# An antibody Fv against a Streptomyces cupin

The target is a cupin domain-containing protein from Streptomyces, possibly just one domain of it. The site spans a glycine-rich loop, a neighboring loop and strands, and the C-terminal tail. All structures and binding effects described here come from prediction, not experiment.

Target: MTVRKIVLPPGGTTGWHYHPGRLLVVVDQGVLTHTHADLAVETLTAGNCLVEARGAEHAHIGTNLGDTPLVLHAIYFQPSPESPLAVQVAAPVASDRLAE

Starting binder: VH: EVQLLESGGGLVQPGGSLRLSCAASGFTFSNYDMSWVRQAPGKGLELVSDILAKRHSYATYYSDSVKDRFTISRDDSKNTLYLQMNSLRAEDTAVYYCTVINDTYLDYWGQGTLVTVSS VL: DIQLTQSPSSLSASVGDRVTITCRASQSLYDIFEVRIHWYQQKPGKAPKLLIYRTSTLQSGVPSRFSGSGSGTDFTLTISSLQPEDFATYYCQHGNIRLSTFGGGTKVEIK

This is the structural model for those sequences.
Amino acid sequence: MTVRKIVLPPGGTTGWHYHPGRLLVVVDQGVLTHTHADLAVETLTAGNCLVEARGAEHAHIGTNLGDTPLVLHAIYFQPSPESPLAVQVAAPVASDRLAE
Amino acid sequence: EVQLLESGGGLVQPGGSLRLSCAASGFTFSNYDMSWVRQAPGKGLELVSDILAKRHSYATYYSDSVKDRFTISRDDSKNTLYLQMNSLRAEDTAVYYCTVINDTYLDYWGQGTLVTVSS
Amino acid sequence: DIQLTQSPSSLSASVGDRVTITCRASQSLYDIFEVRIHWYQQKPGKAPKLLIYRTSTLQSGVPSRFSGSGSGTDFTLTISSLQPEDFATYYCQHGNIRLSTFGGGTKVEIK
């Protein structure tokens, strides 16, 4: 179990990534814009939390679209101590083709 | 094939206005964030403004150098990106490029349109 | 604020040379997310084009003589054997912040 504080400045982004293990994300300050592989968007405000799905099919991106810092606390349940906390990937191609 | 065609550049006096357009084709325009990037003669690249895709409610962002003078907009029904430039200054003289944002990188670029601000 | 410093600002090289261009970020932004650098090539009178994204991934159609690497705050673009069509200006871009800055550019000229 690994605990991290993540600070995204205004306009900051995690990039597209997935997690090998499960994690819990708590929003301490600001608003998290969380975009899934199918381009579904959810927003989480301070005091809320999210359990993120694991595995490469659940790539996502976190973005701070606000003008103040976004502060997150993440609790990672790694499959092993050697596992990375996140694996960076390209934007999902299938989600880029969803028309509105 | 992705195509981006800018238009609306030209010569304008300081304090004047111009509206740039970028006609886009070859992709689902409403799914992509778009950007304007400029390059003054003999200088490097500068991000001017972003407008996000429909899923992010078309949120807009401006560099400090153009904030309150320039307005980015888009019309997804016409596959067109716009930049309204008001209160133009000599330092706004540049080639203006329309770009498609994928993740954080500028995946496709137009040929650019020249804006010259001079007396 | 993150600033990108490219070096050198210009260089002269011969066809066949190995060329290395450096991009340094003023700081790392995120605890577990690496600073990502994108690289662009611009030939005189032309629009820039994307060469490399996410530090090391070649864009489709980019020759394998181009490579990108780096971590932390130090990133490089390498051309393993310079070709006549590679004489251009190269820009790095910070990939972790919206409205991110570009490096100042590196002009690669014929010796």

Numbering is sequential along each chain. Binder residues are marked heavy or light, and unmarked residues are the target's. Each variant is made from and compared with the template, the best design so far.

## The Gly11 and Leu65 loops

The first variant has isoleucine in place of light Leu29 and leucine in place of light Asn96. It ranks far lower. Light Leu29 has no steady target contact, whereas light Asn96 forms a backbone-to-backbone hydrogen bond with Thr13. The variant cannot be docked reliably, leaving the cause open.

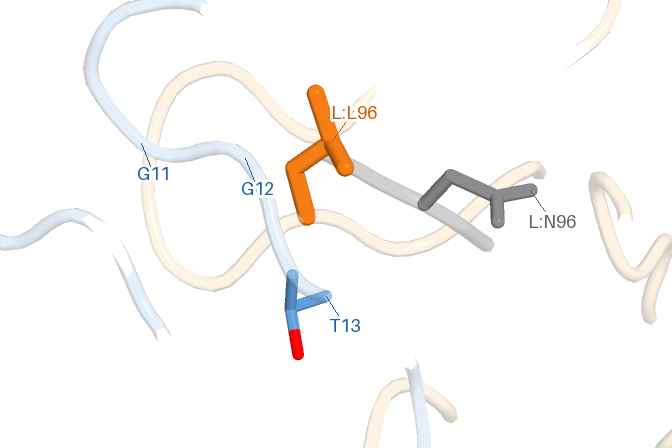
Leucine in place of light Asn96, overlaid on the template's pose near Gly11 to Thr13, with the old side chain gray, the new one orange and target residues blue. In every panel, a dashed line is a polar contact in that particular model; only those that persist from model to model count as bonds in the text.

Glutamate in place of heavy Arg55, with leucine in place of light Ile97, is predicted to be very damaging. The arginine lies against Leu39 and Val41, and the isoleucine grazes Pro9 to Thr13. A shorter, acidic side chain may cover that hydrophobic pair poorly, but the new pose is uncertain and either mutation could be responsible.

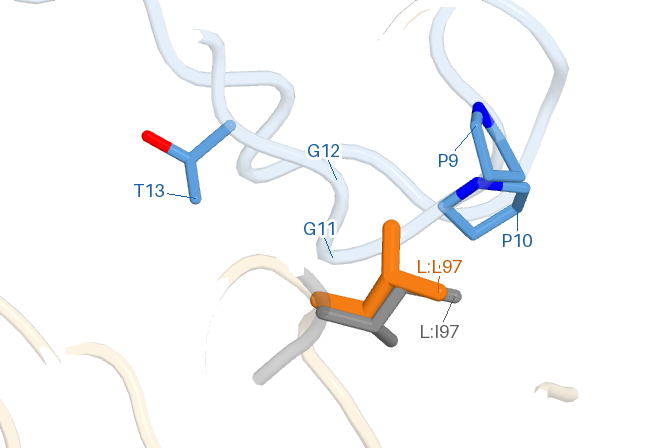
Leucine in place of light Ile97, overlaid on the template's pose beside Pro9 to Thr13.

Asparagine in place of heavy Leu52 ranks lower. This CDR-H2 leucine rests on Leu65, and no dependable pose emerges without it. A polar amide is probably a poor partner for that nonpolar side chain.

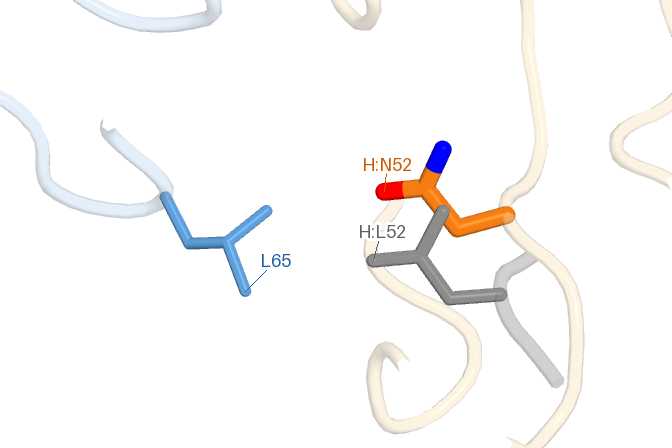
Asparagine in place of heavy Leu52, with Leu65.

With phenylalanine in place of light Asn96 and valine in place of light Ile97, the prediction comes out level. The ring lies along Pro9, Gly11 and Gly12, while the valine bonds backbone to backbone with Gly11 and touches Thr63. Heavy Asp107 gains a salt bridge to Arg97. These gains may offset the hydrogen bonds to Thr13 lost at light positions 30 and 96.

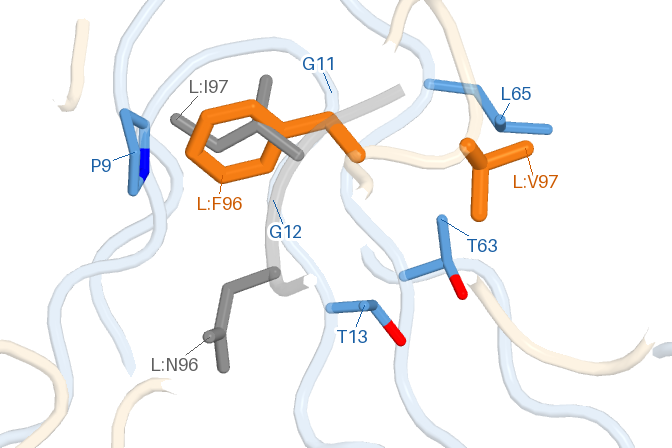
Phenylalanine in place of light Asn96 and valine in place of light Ile97 near Gly11, Thr13 and Thr63, with the old binder overlaid on the new pose.

Leucine in place of light Asn96, this time alone, is predicted to be tolerated, with no real change. The Thr13 bond gives way to packing on Gly11, and light Arg36 gains a hydrogen bond to Gln88. The first variant's drop therefore seems to stem from light Ile29, alone or in combination.

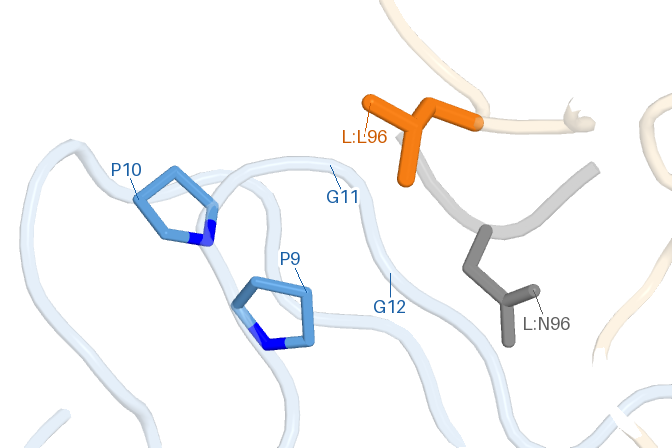
Leucine in place of light Asn96 beside Pro9 to Gly12, with the old binder overlaid on the new pose.

Phenylalanine in place of light Arg36, together with aspartate in place of light Asn96, is computed to be highly unfavorable. The arginine only brushes Thr13, Gly15, Trp16 and Gln88, and the variant has no trustworthy pose. Aspartate might be repelled by the loop's backbone carbonyls, though the new ring could equally be at fault. The starting design remains the template.

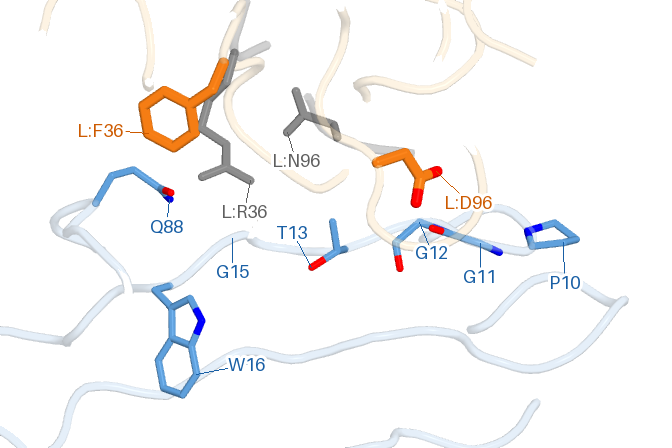
Phenylalanine in place of light Arg36 and aspartate in place of light Asn96, overlaid on the template's pose near Thr13, Trp16 and Gln88.

## The tail and the strands

Proline in place of heavy Tyr32 and leucine in place of heavy Asn102 come out ahead in the prediction. Both old residues skim Asp96. In a shifted pose, both new ones meet Leu98, and the leucine also reaches Ala94. Nonpolar contact with the tail plausibly outweighs the lost salt bridge between light Asp31 and Arg4. The template takes on both mutations.

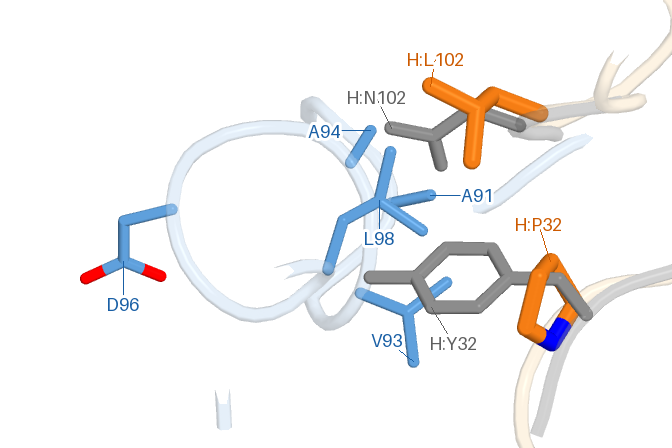
Proline in place of heavy Tyr32 and leucine in place of heavy Asn102, near Ala94, Asp96 and Leu98.

Valine in place of light Ile32 falls behind in the prediction. Isoleucine packs against Ile6 and Tyr76, while valine meets Arg4 and Leu85 instead. One carbon shorter, it may fill this hydrophobic patch less well.

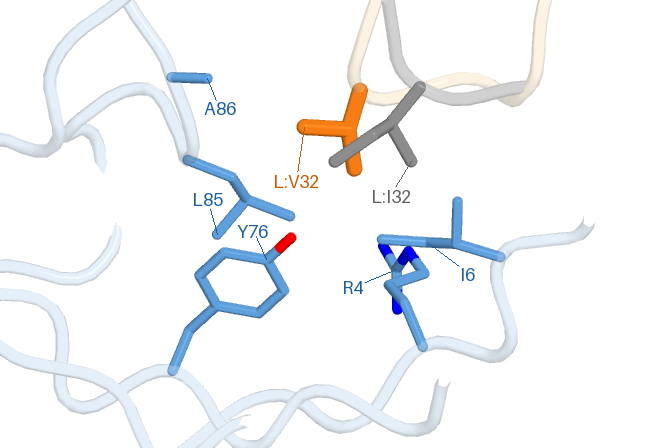
Valine in place of light Ile32, among Arg4, Ile6, Tyr76 and Leu85.

A variant with proline in place of heavy Leu52 and leucine in place of light Phe33 ranks much lower. The original residues cover Leu65 and the Ile6, Thr14 and His17 patch, respectively. No reliable pose results. Proline could distort CDR-H2, and leucine lacks the ring's broad face, but their effects cannot be separated.

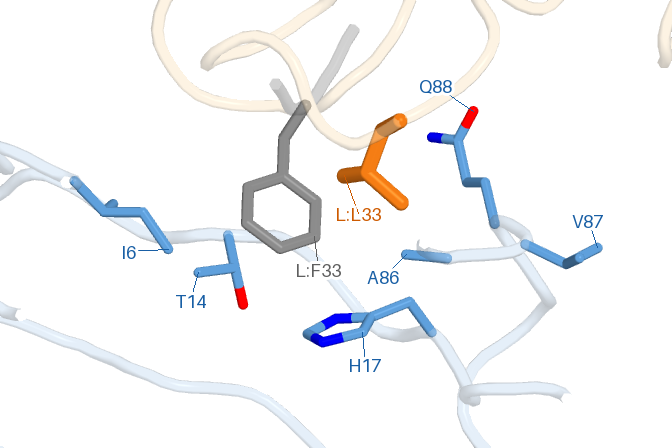
Leucine in place of light Phe33, near Ile6, Thr14 and His17.

Tyrosine in place of heavy His56 is predicted to be advantageous. Histidine touches only Leu65. Tyrosine keeps that contact, extends over Thr33 and hydrogen-bonds to Thr35, so its longer, hydroxyl-tipped ring appears to suit this partly polar strand. The light Asp31 salt bridge also returns. This variant becomes the template.

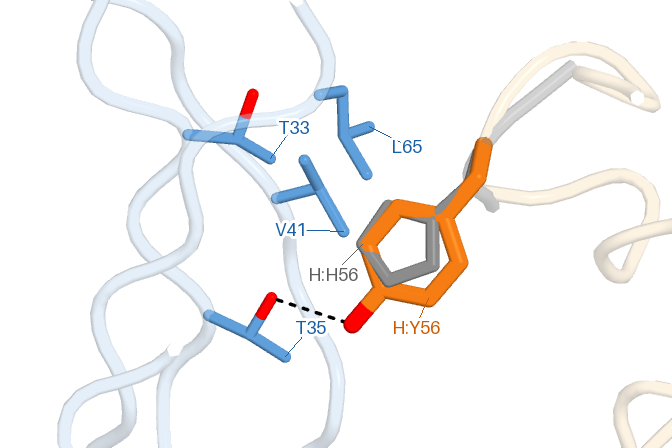
Tyrosine in place of heavy His56, with Thr33, Thr35, Val41 and Leu65.

## Around Gln88 and Leu98

Proline in place of light Glu34, with glutamate in place of light Arg36, ranks about the same. The arginine's hydrogen bonds to Gln88 and the Trp16 backbone disappear, while proline sits closer against Gln88 than the old glutamate. Either those bonds matter little or the new packing compensates. Neither mutation is kept.

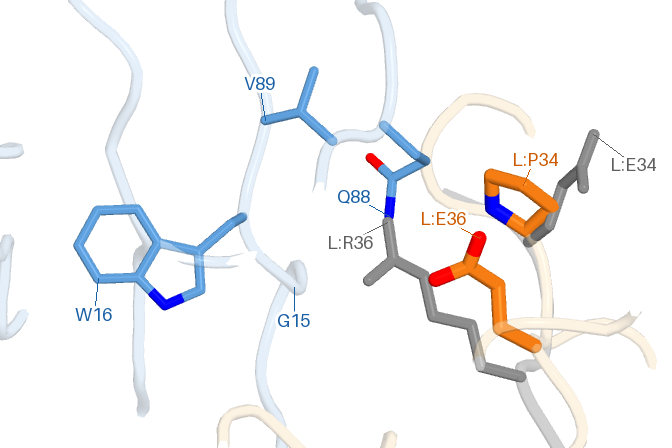
Proline in place of light Glu34 and glutamate in place of light Arg36, near Trp16 and Gln88.

Methionine in place of heavy Phe27 and proline in place of light Arg98 are computed to be strongly unfavorable. The phenylalanine contacts Leu98, and the arginine's backbone bonds to that of Gly11. Proline has no amide hydrogen to donate and might disrupt CDR-L3, but without a credible pose the lost ring is also suspect.

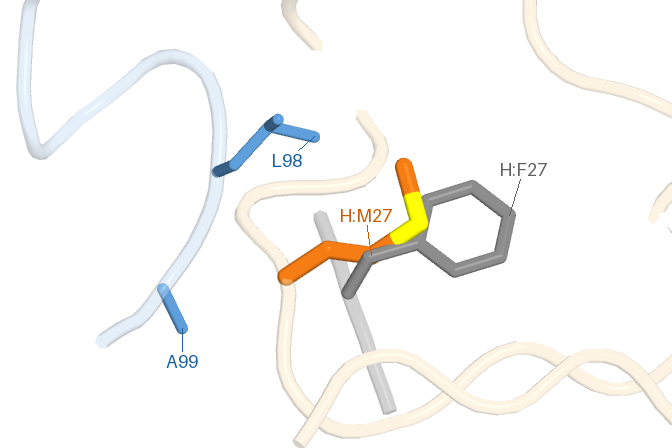
Methionine in place of heavy Phe27, near Leu98 and Ala99.

Isoleucine in place of heavy Asn31, combined with asparagine in place of light Glu34, ranks higher. Both old residues make little target contact. As the pose shifts, isoleucine settles on Val93 and Leu98, and asparagine hydrogen-bonds to Gln88 and the Thr14 backbone. The hydrophobic fit, the neutral amide or both may help, and both enter the template.

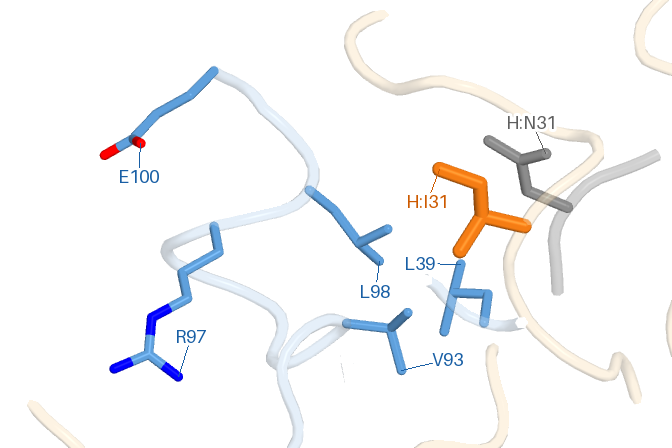
Isoleucine in place of heavy Asn31, near Val93, Arg97 and Leu98.

## Where the CDR3 loops meet the target

Alanine in place of heavy Leu102 and glycine in place of heavy Asp103 come out far behind in the prediction. The leucine's packing on Val93, Ala94 and Ser95 vanishes, as does the aspartate's on Trp16, and the pose moves. The replacements are probably too small to reach the target.

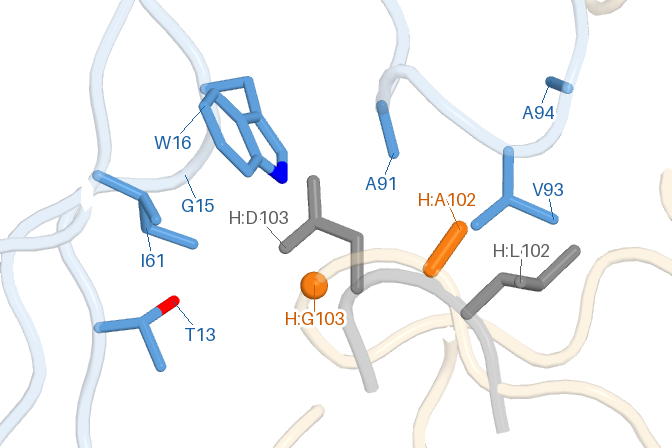
Alanine in place of heavy Leu102 and glycine in place of heavy Asp103, near Trp16, Val93 and Ala94.

Asparagine in place of heavy Leu102, with lysine in place of light Ile97, is computed to be unfavorable. The restored asparagine merely grazes Ala91 and Ser95. Lysine retains the Gly11 backbone bond and most of the isoleucine's packing, apart from Thr13. Reduced contact with the tail is a plausible cause, though not an isolated one.

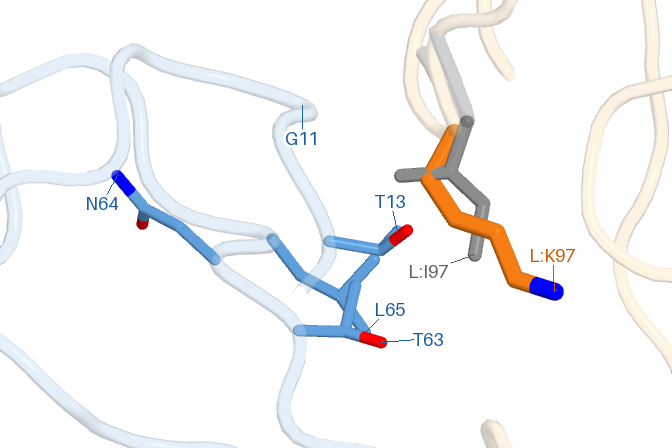
Lysine in place of light Ile97, near Gly11, Thr13, Thr63 and Leu65.

Valine in place of heavy Tyr108 and tyrosine in place of light Arg98 are predicted to be advantageous. The heavy position loses its contact with Ser95. The new tyrosine keeps the arginine's packing on Pro10 and Gly11 and its bond to the Gly66 backbone, gives up Asp67, and rests on Leu65 instead of bonding to its backbone. A flat ring may suit these loops, although the valine could contribute. Both are kept.

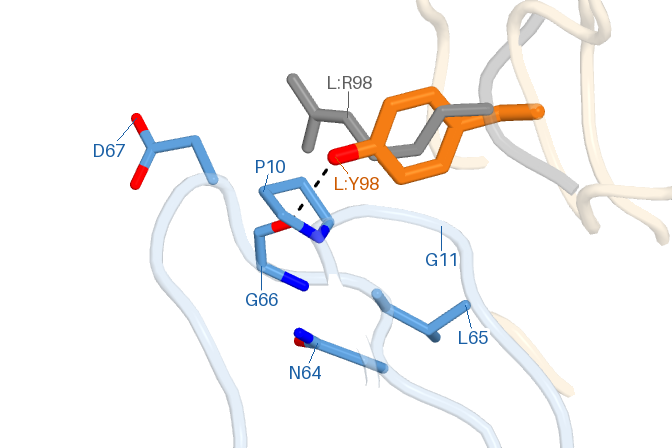
Tyrosine in place of light Arg98, among Pro10, Gly11, Leu65, Gly66 and Asp67.

## What the target asks of a binder

That last template is the best design overall, ranking far above the start with a confidently predicted interface. It carries heavy Ile31, Pro32, Tyr56, Leu102 and Val108, and light Asn34 and Tyr98.

Final binder: VH: EVQLLESGGGLVQPGGSLRLSCAASGFTFSIPDMSWVRQAPGKGLELVSDILAKRYSYATYYSDSVKDRFTISRDDSKNTLYLQMNSLRAEDTAVYYCTVILDTYLDVWGQGTLVTVSS VL: DIQLTQSPSSLSASVGDRVTITCRASQSLYDIFNVRIHWYQQKPGKAPKLLIYRTSTLQSGVPSRFSGSGSGTDFTLTISSLQPEDFATYYCQHGNIYLSTFGGGTKVEIK

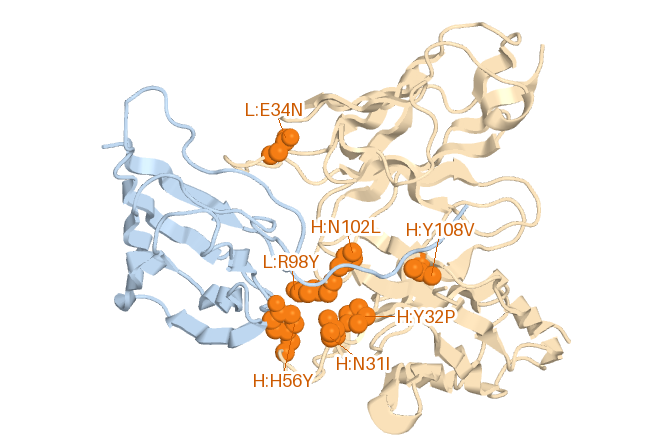
The final complex, with the target pale blue, the binder pale orange and side chains that differ from the start as orange spheres.

The predictions favor surrounding Leu65 with nonpolar and aromatic side chains: heavy Leu52 and Tyr56, and light Ile97 and Tyr98. Heavy Tyr56 also bonds to Thr35, heavy Tyr61 bonds to the Leu65 backbone, and heavy Arg55 covers Leu39 and Val41. The glycine-rich loop offers backbone hydrogen bonds to CDR-L3, where light position 96 accepts asparagine, leucine or phenylalanine.

In CDR-L1, the favored residues are light Ile32 against Tyr76 and Leu85, and the light Phe33 ring against Thr14, His17 and His19. The tail appears to prefer aliphatic residues at heavy positions 31 and 102, although only the former holds a steady contact, with Val93, in the final model.

The clearest things to avoid are asparagine at heavy position 52 and valine at light position 32, each predicted to be damaging alone. Evidence from paired mutations also cautions against shrinking heavy positions 102 and 103, an acid at heavy 55 or light 96, isoleucine at light 29, and proline at heavy 52 or light 98.